Student: The target is a GNAT family acetyltransferase from Spirochaetia, possibly one domain of it: MDNFNPEPLSIRPFRPEDRNDVRALWKSAGLVRPWNNPDADINRKLRVDPELFLVAVWKEDLVGTVMGGYDGHRGWVNYLATDPEYRNRGIARKLVQHLETELLKRGCPKINLQIREENQEVRAFYEKLGYSVDAAISMGKRMIEDSLSQDIEPKS

The starting minibinder is: MFLKVIRARADAEYKIDGKIEIIDLFIRIWIFEDEKGKIEIMPFYKYLDKDGNYVNVEAEEIKIRRR

Predicted structure:
Amino acid sequence: MDNFNPEPLSIRPFRPEDRNDVRALWKSAGLVRPWNNPDADINRKLRVDPELFLVAVWKEDLVGTVMGGYDGHRGWVNYLATDPEYRNRGIARKLVQHLETELLKRGCPKINLQIREENQEVRAFYEKLGYSVDAAISMGKRMIEDSLSQDIEPKS
Amino acid sequence: MFLKVIRARADAEYKIDGKIEIIDLFIRIWIFEDEKGKIEIMPFYKYLDKDGNYVNVEAEEIKIRRR
Repeated sequence: MDNFNPEPLSIRPFRPEDRNDVRALWKSAGLVRPWNNPDADINRKLRVDPELFLVAVWKEDLVGTVMGGYDGHRGWVNYLATDPEYRNRGIARKLVQHLETELLKRGCPKINLQIREENQEVRAFYEKLGYSVDAAISMGKRMIEDSLSQDIEPKS
Repeated sequence: MFLKVIRARADAEYKIDGKIEIIDLFIRIWIFEDEKGKIEIMPFYKYLDKDGNYVNVEAEEIKIRRR
């Protein structure tokens, strides 16, 4: 039927002036850990498909993020976060769906993401959006050590 | 752990191109509690410029006008 956008929500690419709000939002969502540096993650993303780094804005407030990626084989969803005081307004769903549209334009055939094993609420959220668990083990290797809000200096 | 964000607005004096102007200042104060129970406060200040872009400002650059 009609295409509606519940005012005043809008979704757009990240802008440098959003950095402070994004860092605080990620911290409020538990996404800032001792082993990652949000500023470093933002800086690295700005060099690689920055149009896939999306923010949700409600009037003058930044209320959500999603950091999307496309590596030529799979799409990725990282740093999905919403403002704790704006819960239950469909913001996370709209961010993911916006990203799905942008990835589809790029010919992305499948989107991957990772969920903490114990987080059943996040799993249910994605299942409602048509995601399912892959029969695979996720593995990782730290290549660069980040420090929270500090320079990364190698030790000799 | 997130505790609260305080949202406020105020008129403030801010120097733009060498002249003091009155801006509509948006204030956001994020309040957290770390693993040791210590309160951490992260204040941010911004205004909307004439082109519709948010501009971050530092506390020492502004003077909030009293009412």

Everything said here about structure and binding comes from computational prediction rather than measurement.

Is W30M/F44D predicted to enhance the minibinder's binding?

Tutor: The binder's W30 rests against the target's A24, L25 and S28, and its F44 against N20 and A24. No, predicted binding falls sharply, and the mutant has no reliable placement. Losing both rings probably uncovers this helix, and D44 brings a negative charge near the target's D21.

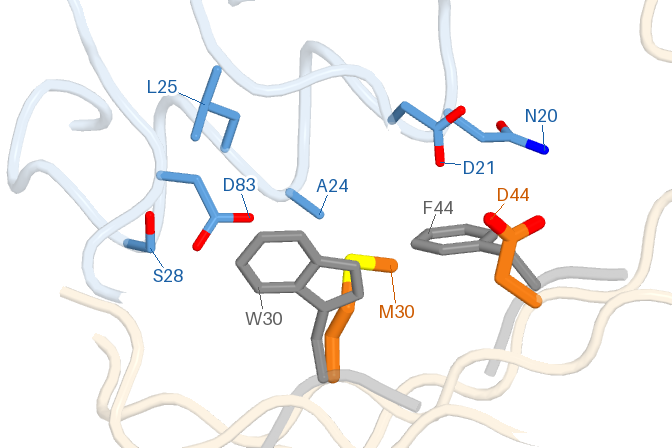
W30M/F44D overlaid on the earlier design's pose near target N20, D21, A24, L25 and S28, with old side chains gray, new ones orange and target residues blue. The close-ups each come from a single predicted structure, whose polar contacts are dashed; the description keeps to bonds found in a majority of the models.

Student: How would you categorise V5K/F44Y: affinity-enhancing, affinity-reducing or affinity-neutral in the predictions?

Tutor: V5 touches the target's E85, and F44 covers its N20 and A24. Affinity-enhancing, as modelled, so this becomes the parent sequence. K5 forms a salt bridge with target D83 and a backbone hydrogen bond to E85, Y44 stays against N20, and the binder's R7 reaches target Y86. Lysine plausibly suits that acidic loop, though either mutation could supply the gain.

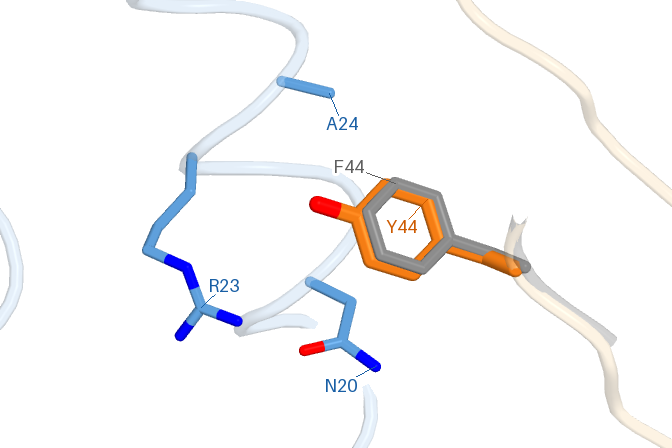
F44Y beside target N20, R23 and A24.

Student: Is predicted binding lost with R9H/F26I?

Tutor: Both binder residues meet the target's E60, R9 through a salt bridge and F26 through packing. No, predicted binding rises greatly, and this is the new parent sequence. H9 hydrogen-bonds to E60, I26 only grazes it, and R7 leaves Y86. Smaller side chains may ease crowding around E60, but the contacts don't explain so large a gain.

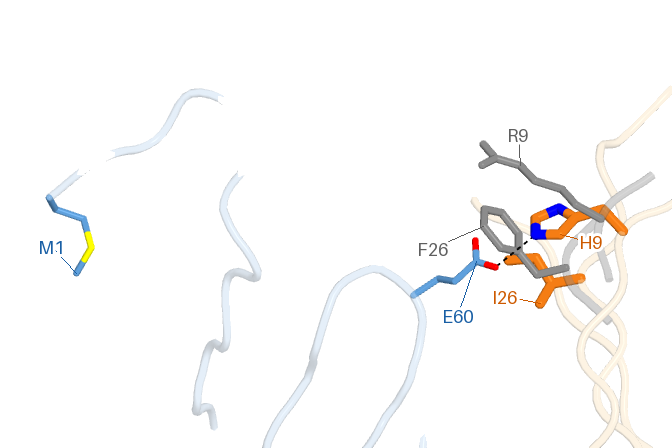
R9H/F26I with target M1 and E60.

Student: What's H9Q/K46I likely to do to predicted binding?

Tutor: H9 has that hydrogen bond to E60, and K46 pairs with the target's D21. It is expected to diminish binding greatly, so the parent sequence stays. Neither new residue holds a lasting contact, and the binder shifts: its F2 lets go while its M1 and L3 settle near target P84. The lost polar links probably helped fix its position.

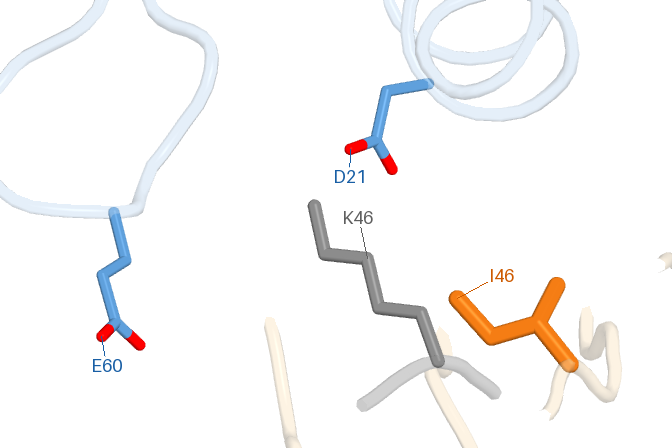
K46I with target D21 and E60.

Student: Does D11E/P43E enhance binding in the model?

Tutor: Neither D11 nor P43 makes a persistent contact with the target. Yes, predicted binding improves, and both mutations join the parent sequence. The glutamates make no lasting contact either, so the interface offers no explanation. Proline lacks the backbone NH used in strand pairing, so replacing it might steady the binder's third strand.

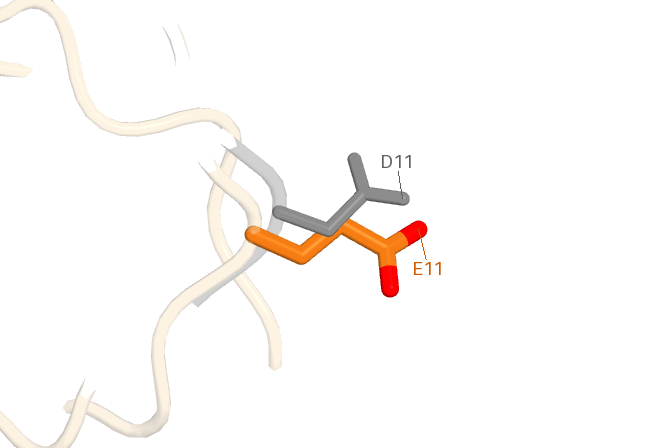
D11E, with no target residue near enough to be drawn.

Student: Which predicted category does R28K/K46L fall into?

Tutor: The binder's R28 forms salt bridges with target E60 and D61, and K46 with D21. Affinity-reducing, by prediction. K28 turns to D21 instead, L46 finds no stable partner, and H9 loses its bond to E60. Lysine may partly fill in for K46, at the price of leaving the acidic pair that arginine's broader tip could span.

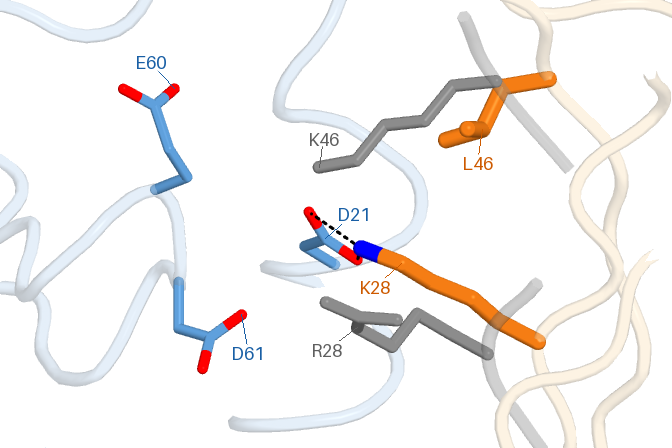
R28K/K46L among target D21, E60 and D61.

Student: Do we expect to lose binding with K5R/F32M?

Tutor: K5 pairs with the target's D83, and F32 lies against its K27 and S28. Yes, predicted binding declines. Yet R5 pairs with both D83 and E85, M32 keeps the ring's partners, and W30 gains target P84. The contacts don't account for the decline, though flexible methionine may cover the helix less well than a flat ring.

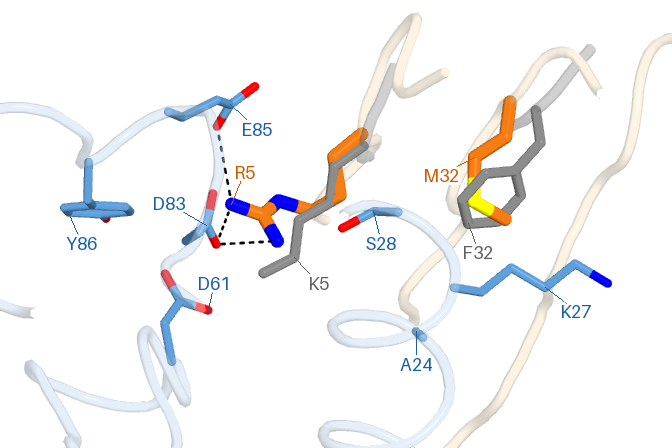
K5R/F32M near target K27, S28, D83 and E85.

Student: What would M42Y/Y54H probably do?

Tutor: In the parent sequence, M42 sits against target R23, A24 and K27, while Y54 just brushes E17 and E60. The mutant is predicted to bind a great deal less well. Y42 contacts K27 and P154, and H54 leans on E17. The binder's R28 loses E60, and its Y44 loses the packing and hydrogen bond it now has with D21. Tyrosine may fit poorly over A24, but Y54H could also be responsible.

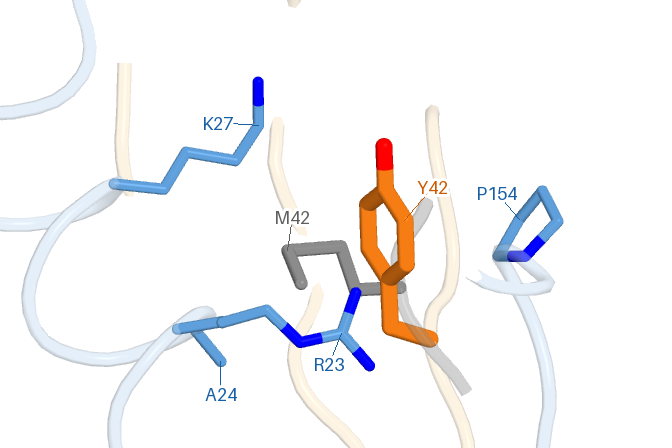
M42Y with target R23, A24, K27 and P154.

Student: Is M42T/K46N computed to enhance binding?

Tutor: M42 covers the target's R23, A24 and K27, and K46 offsets the charge of D21. No, computed binding drops steeply, and no dependable pose emerges. Threonine is probably too short to give the same cover, and neutral asparagine cannot make a salt bridge.

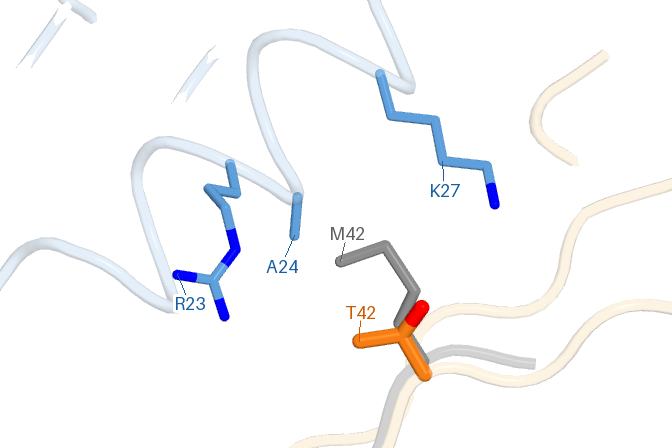
M42T beside target R23, A24 and K27.

Student: How do the predictions categorise Y44W/N56H?

Tutor: Y44 lies against target N20 and D21 and hydrogen-bonds to D21. N56 touches target E17 and hydrogen-bonds to its backbone. Strongly affinity-reducing, as predicted. W44 keeps tyrosine's contacts and adds A24, and W30 reaches P84, but H56 merely skims E17 and N20. The lost backbone bond may matter, or tryptophan may be too bulky.

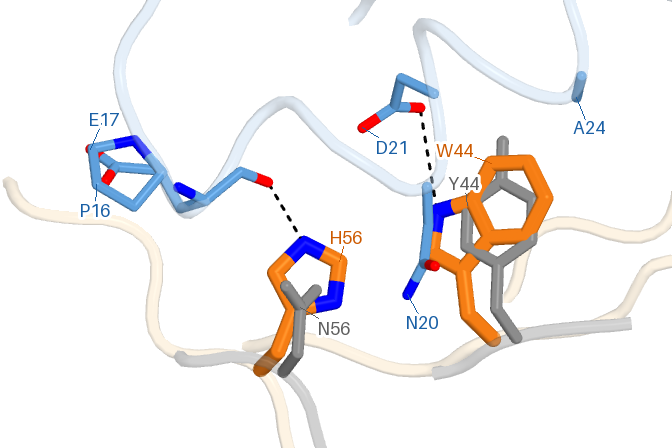
Y44W/N56H with target E17, N20, D21 and A24.

Student: Is binding predicted to be lost with F2M/K46Y?

Tutor: F2 nestles against the target's S28 and P84, and K46 pairs with D21. Yes, modelled binding declines severely, leaving the binder's position uncertain. Tyrosine cannot replace lysine's charge, and methionine may fill the space between helix and loop less well than a ring.

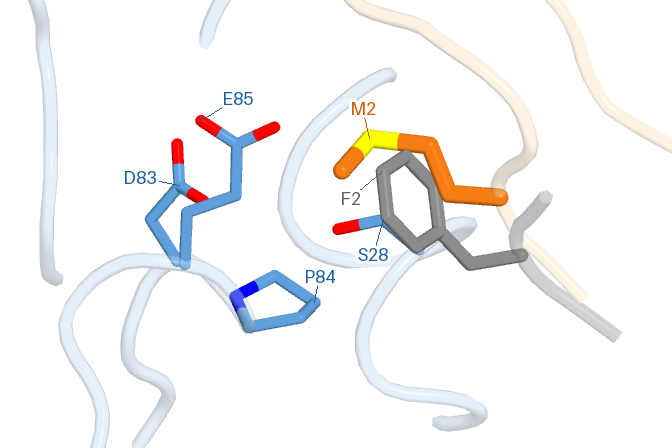
F2M near target S28, D83, P84 and E85.

Student: What's the likely effect of F2L/M42E?

Tutor: F2 spans target S28 and P84, and M42 lies over R23, A24 and K27. Binding is predicted to be much weaker. L2 reaches only S28. E42 makes salt bridges with R23 and K27 but gives up A24, while I26 moves onto target E60. Exposed charge pairs often gain little because water competes for them, so they may not repay the lost packing.

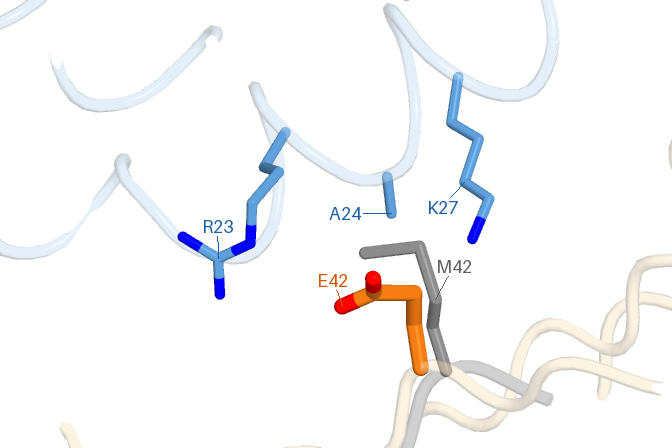
M42E with target R23, A24 and K27.

Student: Does the model show enhanced binding for M42E/L48E?

Tutor: M42 has those same helix contacts, while L48 has no regular partner on the target. No, predicted binding is far weaker. E42 pairs with K27, E48 holds nothing steadily, and Y44 loses D21, although I26 again meets E60. Both mutants with M42E fare badly, which suggests this site prefers a nonpolar side chain, though neither isolates it.

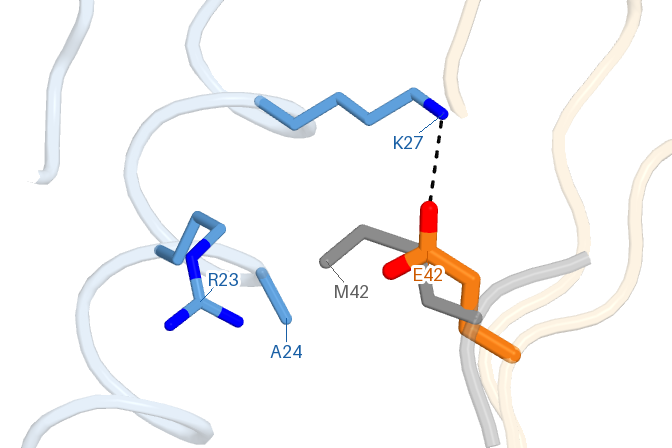
M42E facing target R23, A24 and K27.

Student: Would you class R28L/M42G as enhancing, reducing or neutral for predicted affinity?

Tutor: R28 links to the target's E60 and D61, and M42 covers the helix around A24. Heavily affinity-reducing in the prediction, with no trustworthy pose. Leucine offers the acids no charge, while glycine removes the side chain altogether and may loosen the strand.

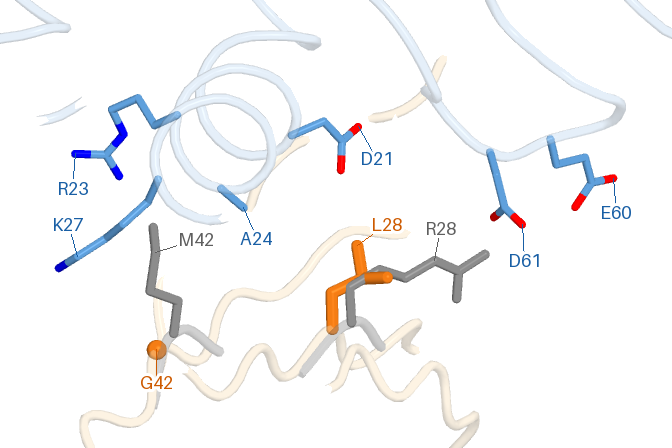
R28L/M42G with target R23, A24, K27, E60 and D61.

Student: Is modelled binding lost with F32D/M42Q?

Tutor: F32 contacts target K27 and S28, next to M42 on R23, A24 and K27. Yes, it is predicted to decline sharply. D32 hydrogen-bonds to S28 and Q42 to the backbone of A24, but F2 leaves S28, and both H9 and R28 lose E60. The new bonds seem a poor exchange for a nonpolar surface.

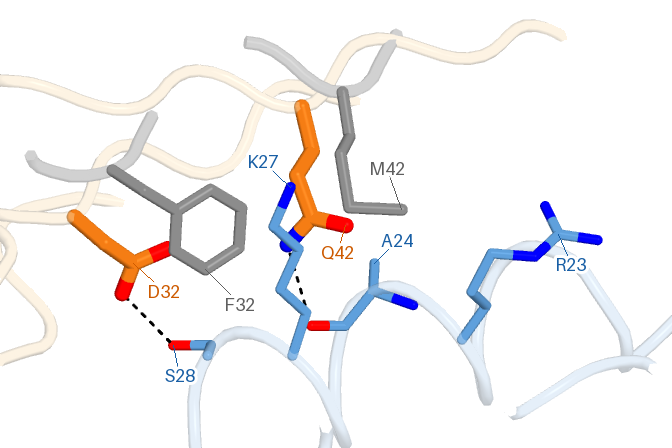
F32D/M42Q with target R23, A24, K27 and S28.

Student: What's W30M/F32L expected to do to binding?

Tutor: W30 covers the target's A24, L25 and S28, and F32 its K27 and S28. It is predicted to diminish binding severely. M30 hardly reaches A24, and L32 retains only K27. The binder slides, its F2 moving from P84 onto A24 and L25, and H9 and R28 release E60. Both replacements are hydrophobic, so size and shape probably matter too.

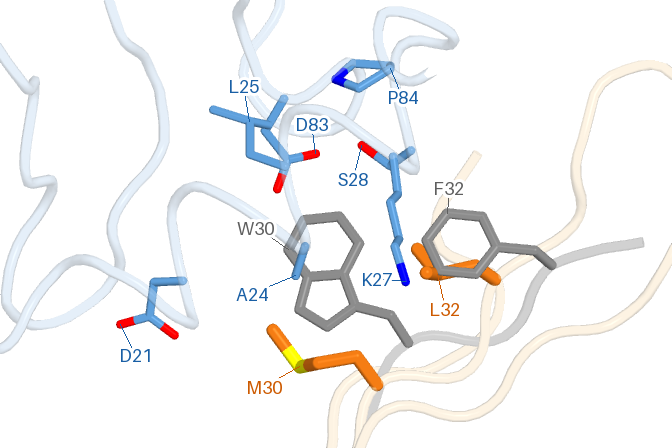
W30M/F32L with target A24, L25, K27 and S28.

Student: Should K5Y/F32Y enhance binding, going by the predictions?

Tutor: K5 has its salt bridge to target D83, and F32 rests on K27 and S28. No, predicted binding falls a long way, and the mutant cannot be placed with confidence. Position 5 loses its charge beside an acidic loop, and the added hydroxyl at 32 may be hard to accommodate, but without a pose both are guesses.

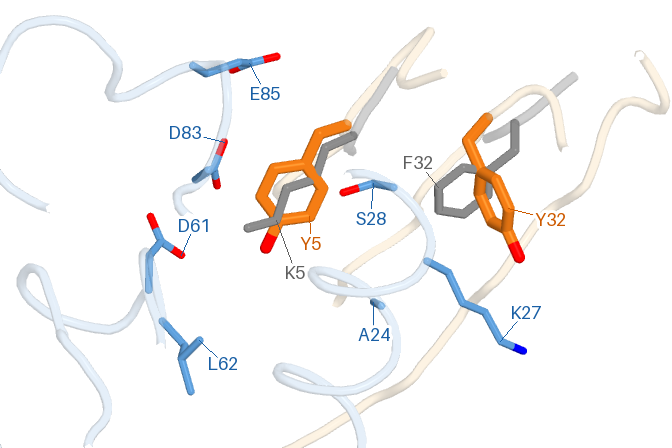
K5Y/F32Y near target K27, S28, D83 and E85.

Student: How would you categorise the predicted effect of K5R/M42F?

Tutor: K5 pairs with target D83, and M42 meets R23, A24 and K27. About affinity-neutral, as computed, so the parent sequence is kept. R5 bridges to D83 and E85, while F42 lies on N20, R23 and A24. A positive charge and a large nonpolar side chain are both preserved, which may be enough. This also hints that F32M caused the decline with K5R/F32M, although effects here could be cancelling.

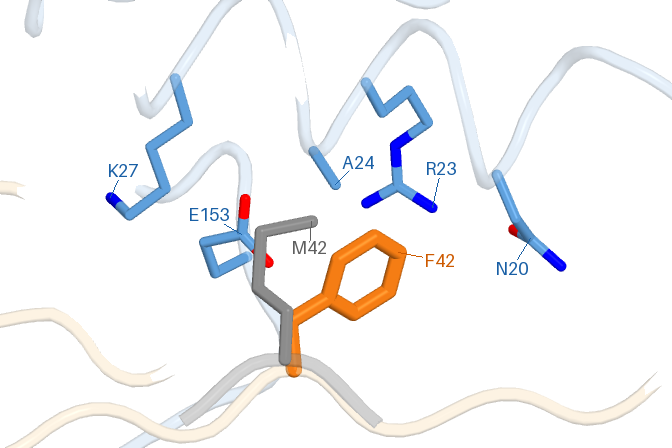
M42F with target N20, R23, A24 and K27.

Student: Is binding expected to be lost with W30F/F32N?

Tutor: W30 lies across target A24, L25 and S28, with F32 alongside on K27 and S28. Yes, predicted binding declines steeply. F30 touches D21 and A24, and N32 only S28. The binder repositions: R28 trades E60 for D21, H9 loses E60, F2 loses P84, and its E35 pairs with target R33. Shrinking both residues probably unseats the sheet from the helix.

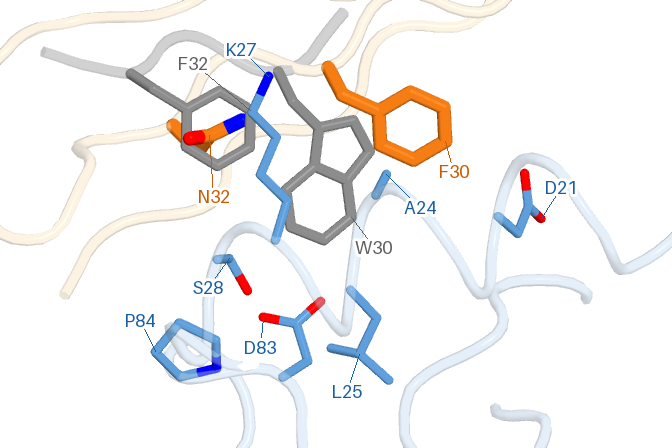
W30F/F32N with target D21, A24, L25, K27 and S28.

Student: Which design comes out best overall?

Tutor: The one carrying V5K/R9H/D11E/F26I/P43E/F44Y, which is predicted to bind far better than the start, with a confidently modelled interface.

Its sequence is: MFLKKIRAHAEAEYKIDGKIEIIDLIIRIWIFEDEKGKIEIMEYYKYLDKDGNYVNVEAEEIKIRRR

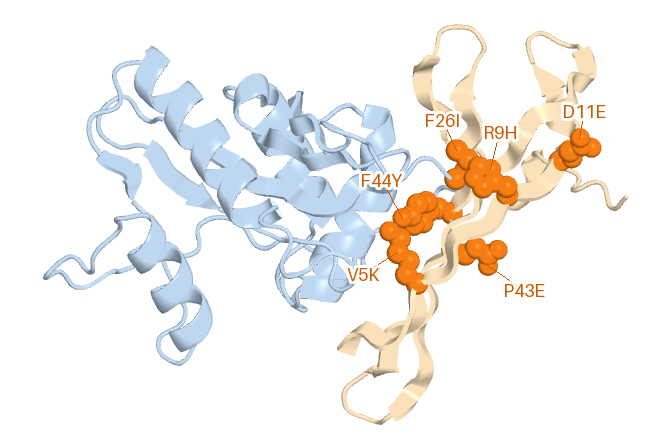
The final complex, with the target pale blue, the binder pale orange and side chains that differ from the start as orange spheres.

Student: So what does this target want from a binder?

Tutor: The predictions favor large nonpolar side chains over the target's helix around A24 and S28: W30, F32 and M42, with F2 reaching across to P84. Phenylalanine also appears tolerated at 42, at least alongside K5R.

Around that patch, they favor positive charges facing the target's acids: lysine or arginine at 5 for D83, R7 for D61, R28 for E60 and D61, and K46 for D21. The binder's E40 complements target K27. Hydrogen bonds complete the interface, from H9 to E60, Y44 to D21 and N56 to the backbone of E17.

The predictions disfavor shrinking the central side chains or making them polar, even when that adds salt bridges or hydrogen bonds, and they disfavor removing the charges of K5, R28 or K46. Because mutations came in pairs, each single-position preference remains an inference.